# Fitting an antibody to KhpA

A loop glutamate, leading into an acidic stretch near the end of the sequence, marks this site on KhpA, an RNA-binding protein from Chloroflexota. The binder is an antibody Fv. Every structure described here, and every rise or fall in binding, is a computational estimate rather than a measurement.

Target sequence: MKDLVAFLVESLVEHPDEVVVTEVRDRATTVVELAVAAPDMGRIIGKGGRVIDSIRTLIQVRAAKEGRRVELELLEADEMR

Starting design: VH: EVQLQQSGPELVKPGASVKMSCKASGYTFTTFVMHWVKQKPGQGLEWIGYIIPKTGETKYNEKFKGKATLTSDKSSSTAYMELSSLTSEDSAVYYCARDWTFKYWGQGTLVTVSA VL: DIVMTQSPATLSVTPGDRVSLSCRASQSVSEILHWYRQKSHESPRLLIKYASRSVSGIPSRFSGSGSGSDFTLSINSVEPEDVGVYYCQNIFDEPLTFGSGTKLEIK

Here is the predicted structure of the unmutated complex.
């Protein structure tokens, strides 16, 4: 999951070197944590949330093929430590 | 500790302009966007817009285009908002707030427009 | 513009009560919504981010739920310090509109 999210997000943002994606498993649920540079966060959640919703939809479809659930969580820069 | 310190209250006449400040400390100023929010006395909150200090880029609520101008100064870690052509409808407390979770807020700047 | 409708407008409670505050969006905001409490003469304070996520330093009695257009802030045991106005905010689409607020009072 994290490699797919990283690929999509890094292709869309102005600061791909600041993209951090981590994956945490809890039973049948996978939580993908995403952090981007603050200016890029507006690009991810702005414009009617189309970017973040599209990413969420894609990973949910992939997780369903594997019989799993996935959640996508947005982190701020200071939440990573 | 993260702090947003706003400039003091302003008493101004209709038709004038006012420029207020929001000085950031306790973090790297250029890492986060800065939002501005209006609150008329006894009323709710209105989002004005944001500035990206790293690049100077801004985004405005259409309602405030032509009324508010957002700028920043990286060297002093300070964001600014200027309000032009003041009317009584501009009398309010104005807040700055950091980034997309709005966790950190300034204490507010009271603007009173009085003839 | 996305209209955020909060109800009730005013809520009078006794300390220890469990309360629920409603926020309804005029169109889906996914889960991209924050909740705040504003005490008299203070700036707003973030209580819950992204509809249901906890915020460091906020008492665990505050919780959030919902997705899409219907959201709830719950306080499982109201304390006297919880007096204030509660706002929800759309972060999903510009302008980033706030709800009209729910005023919480102690009887």
């Amino acid at each position: 999951m994290k490699d797919l999210v990283a690929f999509l997000v890094e292709s869309l943002v102005e600061h791909p070197d600041e993209v951090v994606v981590t994956e945490v498993r809890d039973r049948a649920t996978t939580v993908v944590e995403l952090a981007v540079a603050a200016p890029d966060m507006g690009r991810i959640i702005g414009k009617g949330g189309r970017v973040i919703d599209s990413i969420r939809t894609l990973i949910q479809v992939r997780a369903a093929k594997e019989g799993r659930r996935v959640e996508l969580e947005l982190l701020e820069a200071d939440e990573m430590r | 500790e993260v702090q947003l310190q706003q400039s003091g209250p302003e008493l101004v006449k209709p038709g004038a302009s006012v420029k207020m400040s929001c000085k950031a400390s306790g973090y790297t100023f250029t890492t986060f966007v800065m939002h501005w929010v209006k609150q008329k006395p006894g009323q709710g909150l209105e989002w004005i817009g944001y500035i990206i200090p790293k690049t100077g880029e801004t985004k405005y609520n259409e309602k405030f285009k032509g009324k508010a101008t957002l700028t920043s100064d990286k060297s002093s870690s300070t964001a600014y908002m200027e309000l032009s052509s003041l009317t009584s409808e501009d009398s309010a407390v104005y807040y700055c707030a950091r980034d997309w979770t709005f966790k950190y807020w300034g204490q507010g700047t009271l603007v009173t427009v009085s003839a | 513009d996305i209209v955020m409708t909060q109800s009730p407008a005013t809520l009078s409670v006794t300390p220890g009560d469990r309360v629920s505050l409603s926020c309804r969006a005029s169109q889906s905001v996914s889960e991209i919504l924050h909740w705040y409490r504003q005490k008299s003469h203070e700036s707003p304070r973030l209580l819950i981010k992204y509809a249901s996520r906890s915020v460091s330093g906020i008492p665990s009695r505050f919780s959030g739920s919902g997705s899409g257009s219907d959201f709830t802030l719950s306080i499982n045991s109201v304390e006297p310090e919880d007096v204030g106005v509660y706002y929800c905010q759309n972060i999903f689409d510009e302008p980033l509109t706030f709800g009209s607020g729910t005023k919480l009072e102690i009887k």

H: and L: mark the binder's heavy and light chains, and unprefixed residues belong to the target. Numbering is sequential along each chain.

The loop glutamate is Glu76, with Asp78 and Glu79 close behind. The site also includes a largely nonpolar surface formed by Ala38, Pro39, Met41, Gly42 and Ile45, and a glycine-rich loop from Gly46 to Gly49. Each round tests a mutation against the reference, the best design so far.

## Round 1

Problem: Would the H:Trp100Tyr variant be predicted to bind less well than the starting design?

Solution: Yes, weaker binding is predicted. In CDR-H3, the tryptophan lies against Met41, Gly42 and Ile45 and hydrogen-bonds to the Ala38 backbone. The tyrosine variant cannot be placed reliably. Its smaller ring probably cannot supply both the coverage and the bond, and the starting design remains the reference.

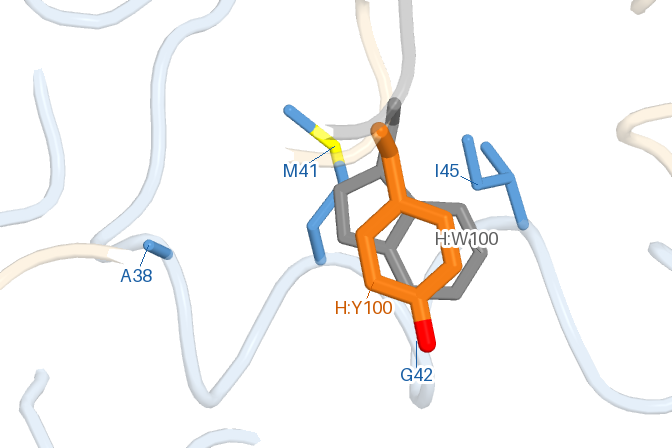
H:Trp100Tyr, with the old side chain gray, the new one orange, and target residues Ala38, Met41, Gly42 and Ile45 blue. The close-ups each come from a single predicted structure, whose polar contacts are dashed; some don't hold up in repeat predictions, and the text doesn't count them.

## Round 2

Problem: Up, down, or flat: predicted binding after H:Val33Ile?

Solution: Up, by a wide margin. This CDR-H1 residue rests against Ala38 before and after, so isoleucine's extra carbon may simply fill the space better. Elsewhere, L:Arg53 gains a salt bridge to Glu71 and loses its packing with Glu73. L:Phe92 gains a backbone-to-backbone hydrogen bond with Lys47, while L:Asp93 loses its bond to the Gly48 backbone. H:Val33Ile is carried forward in the new reference.

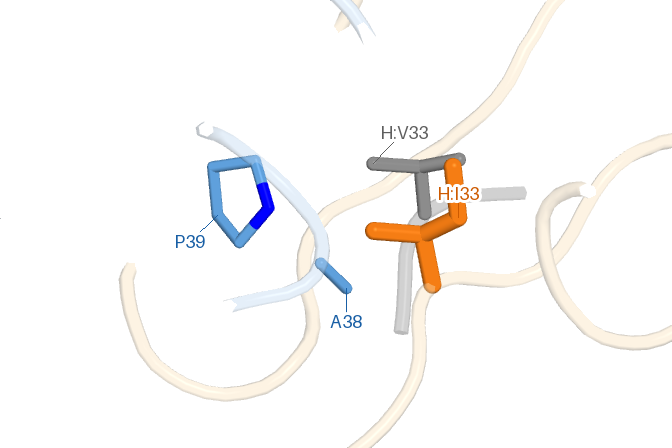
H:Val33Ile beside Ala38 and Pro39.

## Round 3

Problem: Does the H:Lys54Arg variant show enhanced predicted affinity over the reference?

Solution: No, greatly diminished. The CDR-H2 lysine forms a salt bridge with Glu18, whereas arginine yields no dependable model of the complex. Both are positive, which suggests that the shape or reach of the charged group also matters.

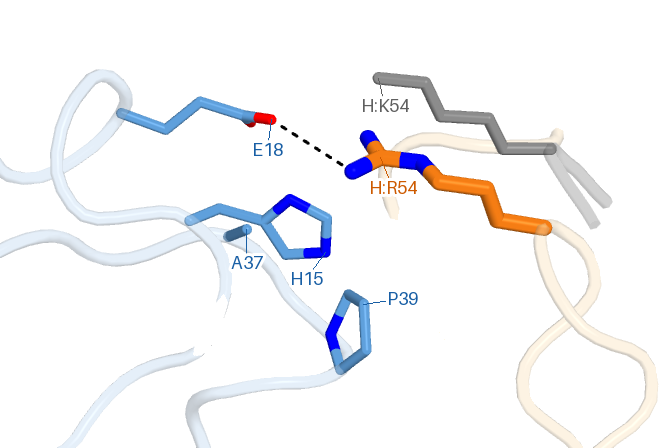
H:Lys54Arg with His15, Glu18, Ala37 and Pro39.

## Round 4

Problem: Suppose someone swaps in H:Trp100Tyr now that H:Ile33 is present. Would that be an upgrade for predicted binding?

Solution: No, a large downgrade. Tryptophan still covers Met41, Gly42 and Ile45 and bonds to the Ala38 backbone, and tyrosine again leaves the binding arrangement uncertain. The isoleucine apparently cannot make up for losing the indole ring.

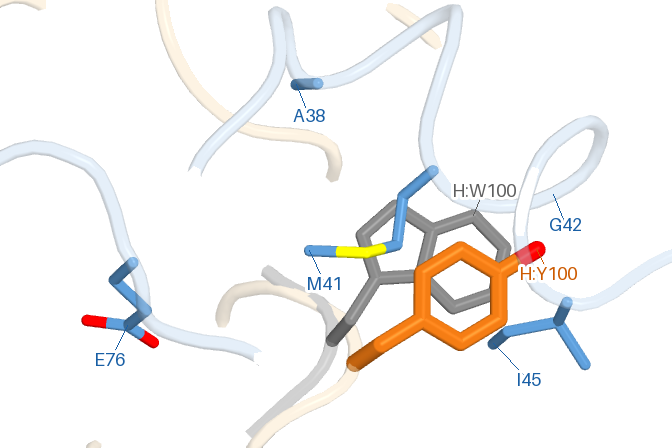
H:Trp100Tyr among Ala38, Met41, Gly42, Ile45 and Glu76.

## Round 5

Problem: Would the L:Ile32Met variant be expected to bind less well than the reference?

Solution: Yes, weaker binding is expected. The CDR-L1 isoleucine touches Ile45, and methionine reaches both Ile45 and Leu74. L:Arg53 regains its packing with Glu73, while L:Phe92 loses its backbone bond to Lys47. These contacts do not clearly explain the decline, though ordering a flexible methionine may cost more than its reach earns.

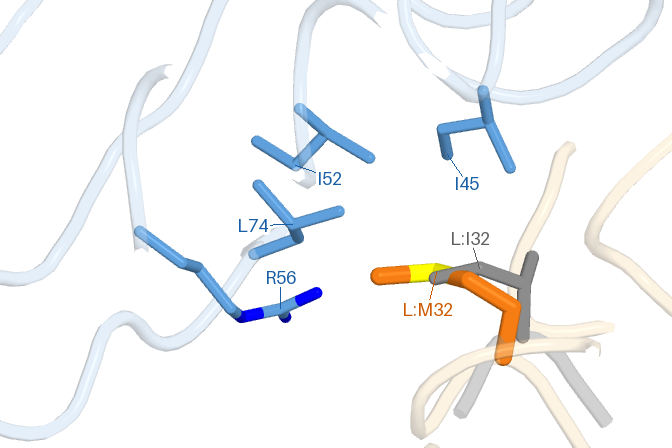
L:Ile32Met with Ile45, Ile52, Arg56 and Leu74.

## Round 6

Problem: Up, down, or flat: modelled binding after H:Thr31Trp?

Solution: Sharply down. The CDR-H1 threonine only grazes Ala38 and Ala77, and the tryptophan variant finds no convincing placement. Light contact need not mean spare room, and the bulky ring may crowd the target.

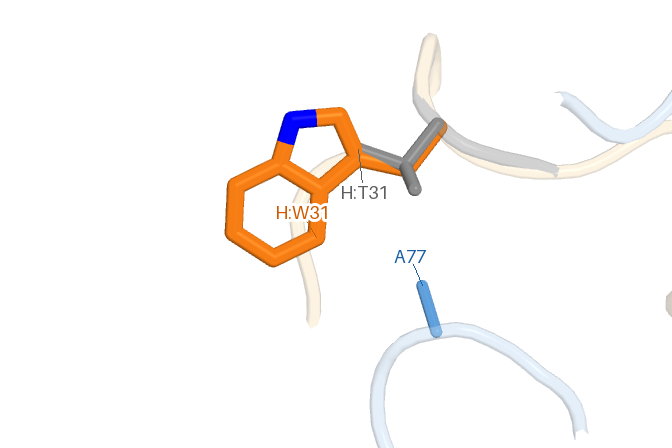
H:Thr31Trp near Ala77, with the variant laid onto the reference's pose.

## Round 7

Problem: Does the H:Asp99Leu variant show enhanced computed affinity over the reference?

Solution: No, much diminished. This CDR-H3 aspartate sits against Glu76 despite their shared negative charge. Leucine would remove that repulsion, yet its complex cannot be modelled with confidence. The contacts leave this unexplained; perhaps the aspartate helps shape the loop that presents H:Trp100.

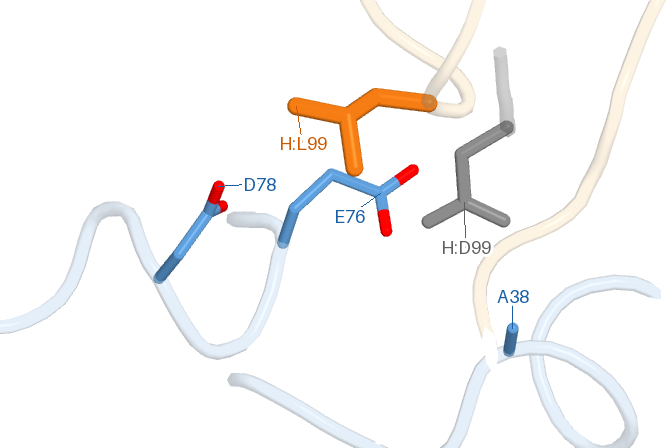
H:Asp99Leu beside Ala38, Glu76 and Asp78.

## Round 8

Problem: Suppose someone swaps in L:Asp93Leu. Would that be an upgrade for expected binding?

Solution: No, a downgrade. The CDR-L3 aspartate leans on Lys47, while leucine merely brushes Gly46, Gly48 and Gly49. L:Arg53 trades its Glu71 salt bridge for contacts with Glu73 and the Leu74 backbone. The H:Lys54 bridge to Glu18 and the L:Phe92 bond to Lys47 also disappear. A polar, negative side chain plausibly suits this loop of lysine and exposed backbone better.

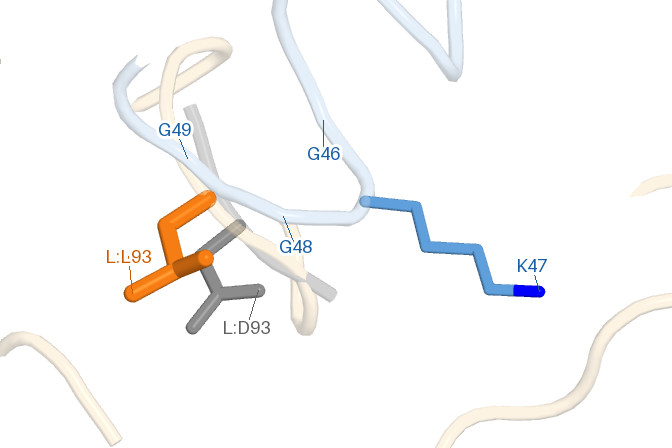
L:Asp93Leu along Gly46, Lys47, Gly48 and Gly49.

## Round 9

Problem: Would the L:Lys49Phe variant be predicted to bind less well than the reference?

Solution: Yes, far weaker binding is predicted. Although it belongs to the framework, this lysine forms a salt bridge with Glu79. With phenylalanine, no trustworthy arrangement emerges, probably because a neutral ring offers the carboxylate no countercharge.

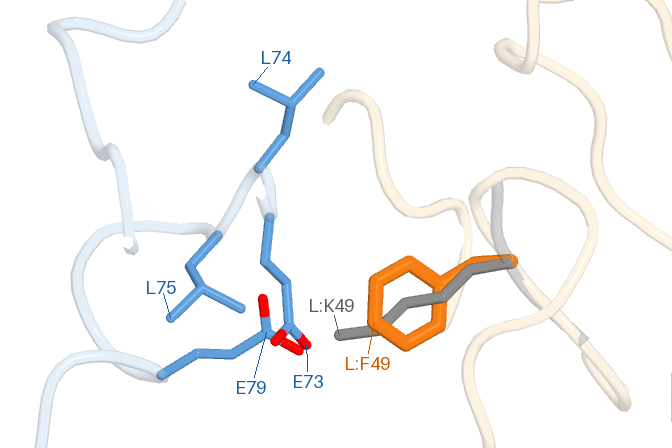
L:Lys49Phe overlaid on the reference's pose, with Glu73, Leu74, Leu75 and Glu79.

## Round 10

Problem: Up, down, or flat: computed binding after H:Phe32Tyr?

Solution: Far down. The CDR-H1 phenylalanine nestles against Ala77 and Asp78, but tyrosine only skims them and Ala38. The light chain gains contacts with Arg56 and Gly48, while the heavy chain loses the Glu18 salt bridge, the H:Asp99 packing against Glu76 and the H:Thr101 backbone bond to Glu76. The added hydroxyl may push the heavy chain out of position.

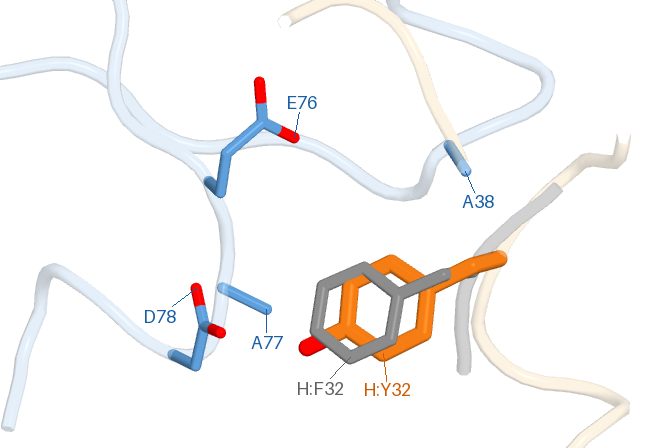
H:Phe32Tyr with Ala38, Glu76, Ala77 and Asp78.

## Round 11

Problem: Does the H:Lys54Ala variant show enhanced modelled affinity over the reference?

Solution: No, severely diminished. Alanine gives up the Glu18 salt bridge and makes no lasting target contact. H:Asp99 and H:Thr101 lose contacts with Glu76, L:Arg53 shifts from Glu71 toward Glu73 and Leu74, and L:Ser30 gains a hydrogen bond to Arg56. Taken with the arginine result, this suggests that the position needs both lysine's charge and its geometry.

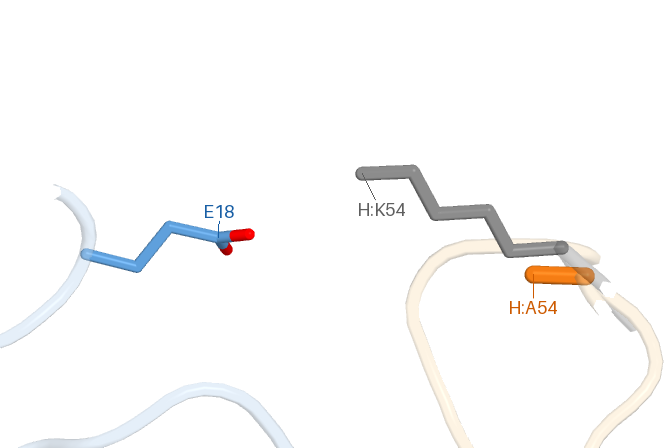
H:Lys54Ala with Glu18.

## Round 12

Problem: Suppose H:Phe32His is swapped in. Would that be an upgrade for predicted binding?

Solution: No, a downgrade. Histidine lets go of Ala77 and Asp78 and hardly reaches Ala38. New packing appears elsewhere, at Pro39, Glu73 and Gly48, but the Glu18 salt bridge and backbone bonds to Glu76 and Lys47 are lost. A smaller, more polar ring seems a poor substitute for phenylalanine's nonpolar face.

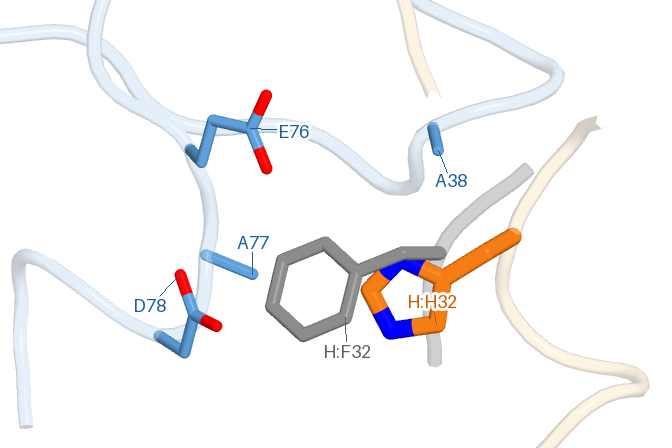
H:Phe32His beside Ala38, Glu76, Ala77 and Asp78.

## Round 13

Problem: Is the L:Tyr50Leu variant expected to bind less well than the reference?

Solution: Yes, much weaker binding is expected. The CDR-L2 tyrosine lies against Leu74, and the leucine variant has no well-defined position on the target. Being hydrophobic is apparently not enough, as a short, branched side chain lacks the ring's reach and flat surface.

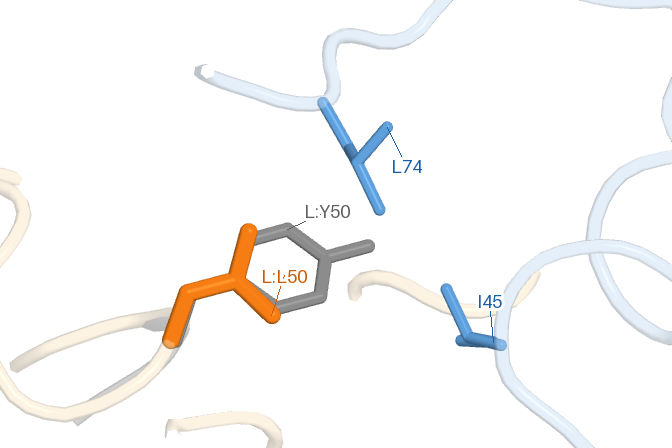
L:Tyr50Leu with Ile45 and Leu74.

## Round 14

Problem: Up, down, or flat: predicted binding after H:Phe32Met?

Solution: Down. Methionine keeps the Asp78 contact but drops Ala77, and L:Phe92 loses its backbone bond to Lys47. Tyrosine, histidine and methionine all loosen the contact with Ala77, suggesting that phenylalanine's size, rigidity and nonpolar character matter together.

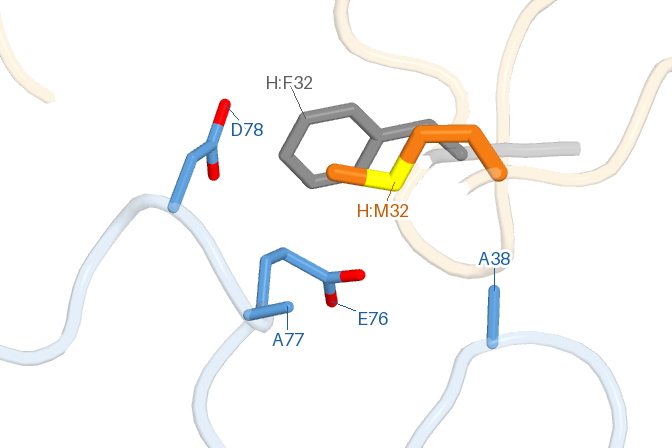
H:Phe32Met among Ala38, Glu76, Ala77 and Asp78.

## Round 15

Problem: Does the L:Phe92Thr variant show enhanced predicted affinity over the reference?

Solution: Yes, greatly enhanced. In the reference, this CDR-L3 phenylalanine engages the target through a backbone bond to Lys47. Threonine gives that up and settles against Ile45 and Gly48, and neighbouring L:Asp93 recovers its hydrogen bond to the Gly48 backbone. A compact side chain may fit the glycine-rich loop more closely.

Farther off, L:Arg53 regains its Glu73 packing and H:Arg98 loses a salt bridge to Glu76. H:Trp100 gains a backbone bond to Glu76 while releasing Gly42 and Ile45. L:Phe92Thr joins H:Val33Ile in the new reference.

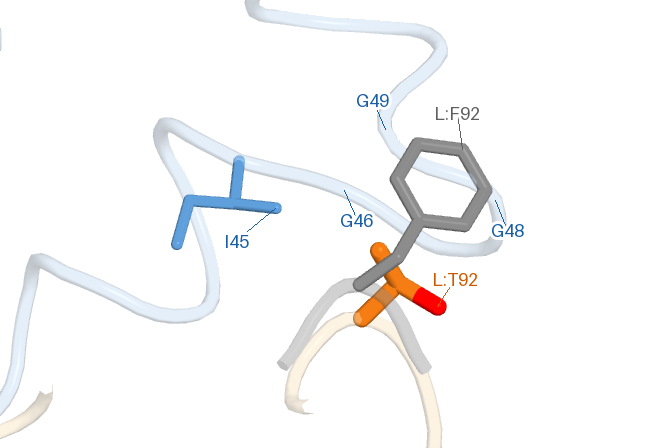
L:Phe92Thr with Ile45, Gly46, Gly48 and Gly49.

## Round 16

Problem: Suppose someone swaps in H:Trp100Lys. Would that be an upgrade for modelled binding?

Solution: No, a steep downgrade. Tryptophan now touches Met41, bonds to the Ala38 backbone and uses its own backbone to bond to Glu76. The lysine variant cannot be positioned with any certainty. As with tyrosine, the likely cause is loss of the indole's fit, here compounded by a charge beside a nonpolar surface.

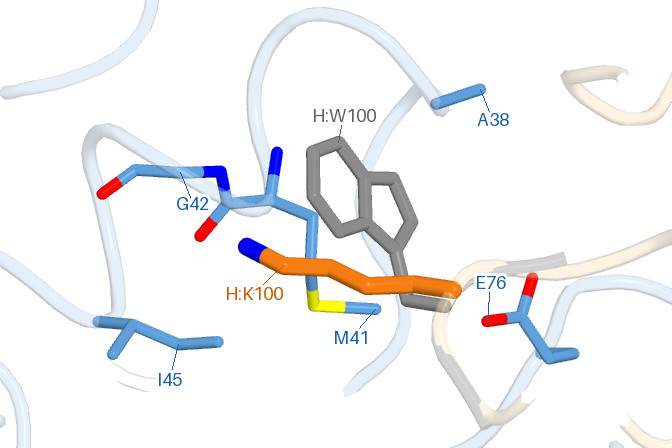
H:Trp100Lys laid onto the reference's pose, with Ala38, Met41, Gly42, Ile45 and Glu76.

## What KhpA wants from a binder

The best design carries H:Val33Ile/L:Phe92Thr. Its interface is modelled with confidence, and it is predicted to bind far better than the starting design.

Final design: VH: EVQLQQSGPELVKPGASVKMSCKASGYTFTTFIMHWVKQKPGQGLEWIGYIIPKTGETKYNEKFKGKATLTSDKSSSTAYMELSSLTSEDSAVYYCARDWTFKYWGQGTLVTVSA VL: DIVMTQSPATLSVTPGDRVSLSCRASQSVSEILHWYRQKSHESPRLLIKYASRSVSGIPSRFSGSGSGSDFTLSINSVEPEDVGVYYCQNITDEPLTFGSGTKLEIK

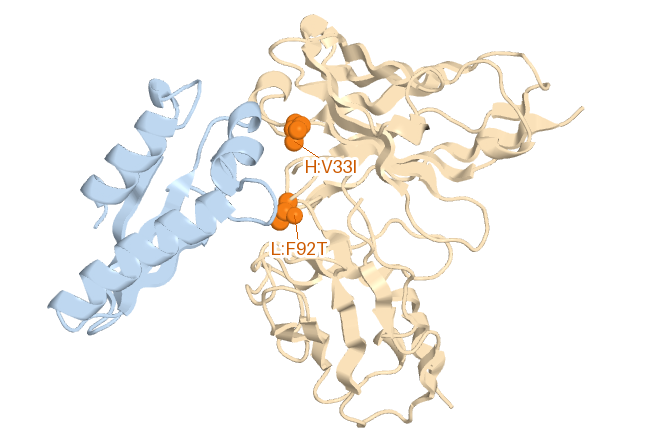
The whole final complex, with the target pale blue, the binder pale orange and the H:Val33Ile/L:Phe92Thr side chains as orange spheres.

The predictions favor particular aromatic residues: H:Trp100 against Met41 and the Ala38 backbone, H:Phe32 against Ala77 and Asp78, and L:Tyr50 against Leu74. They also favor lysines facing the target's acids, with H:Lys54 at Glu18 and L:Lys49 at Glu79. H:Arg98 and L:Arg53 add salt bridges to Asp78 and Glu73, though no round tests them.

Branched side chains of modest size are preferred at H:Ile33, at L:Ile32 beside Ile45, and at L:Thr92 beside Ile45 and Gly48. H:Ile33 is not among the final design's direct contacts, so its benefit may be indirect. Aspartate is favored over leucine at both L:Asp93 and H:Asp99, even though the latter sits next to a like charge.

The predictions argue against replacing the favored rings or lysines, even with close relatives, and against a bulky ring in place of H:Thr31. They favor fit over size: an extra carbon helps at one position, and giving up a whole ring helps at another.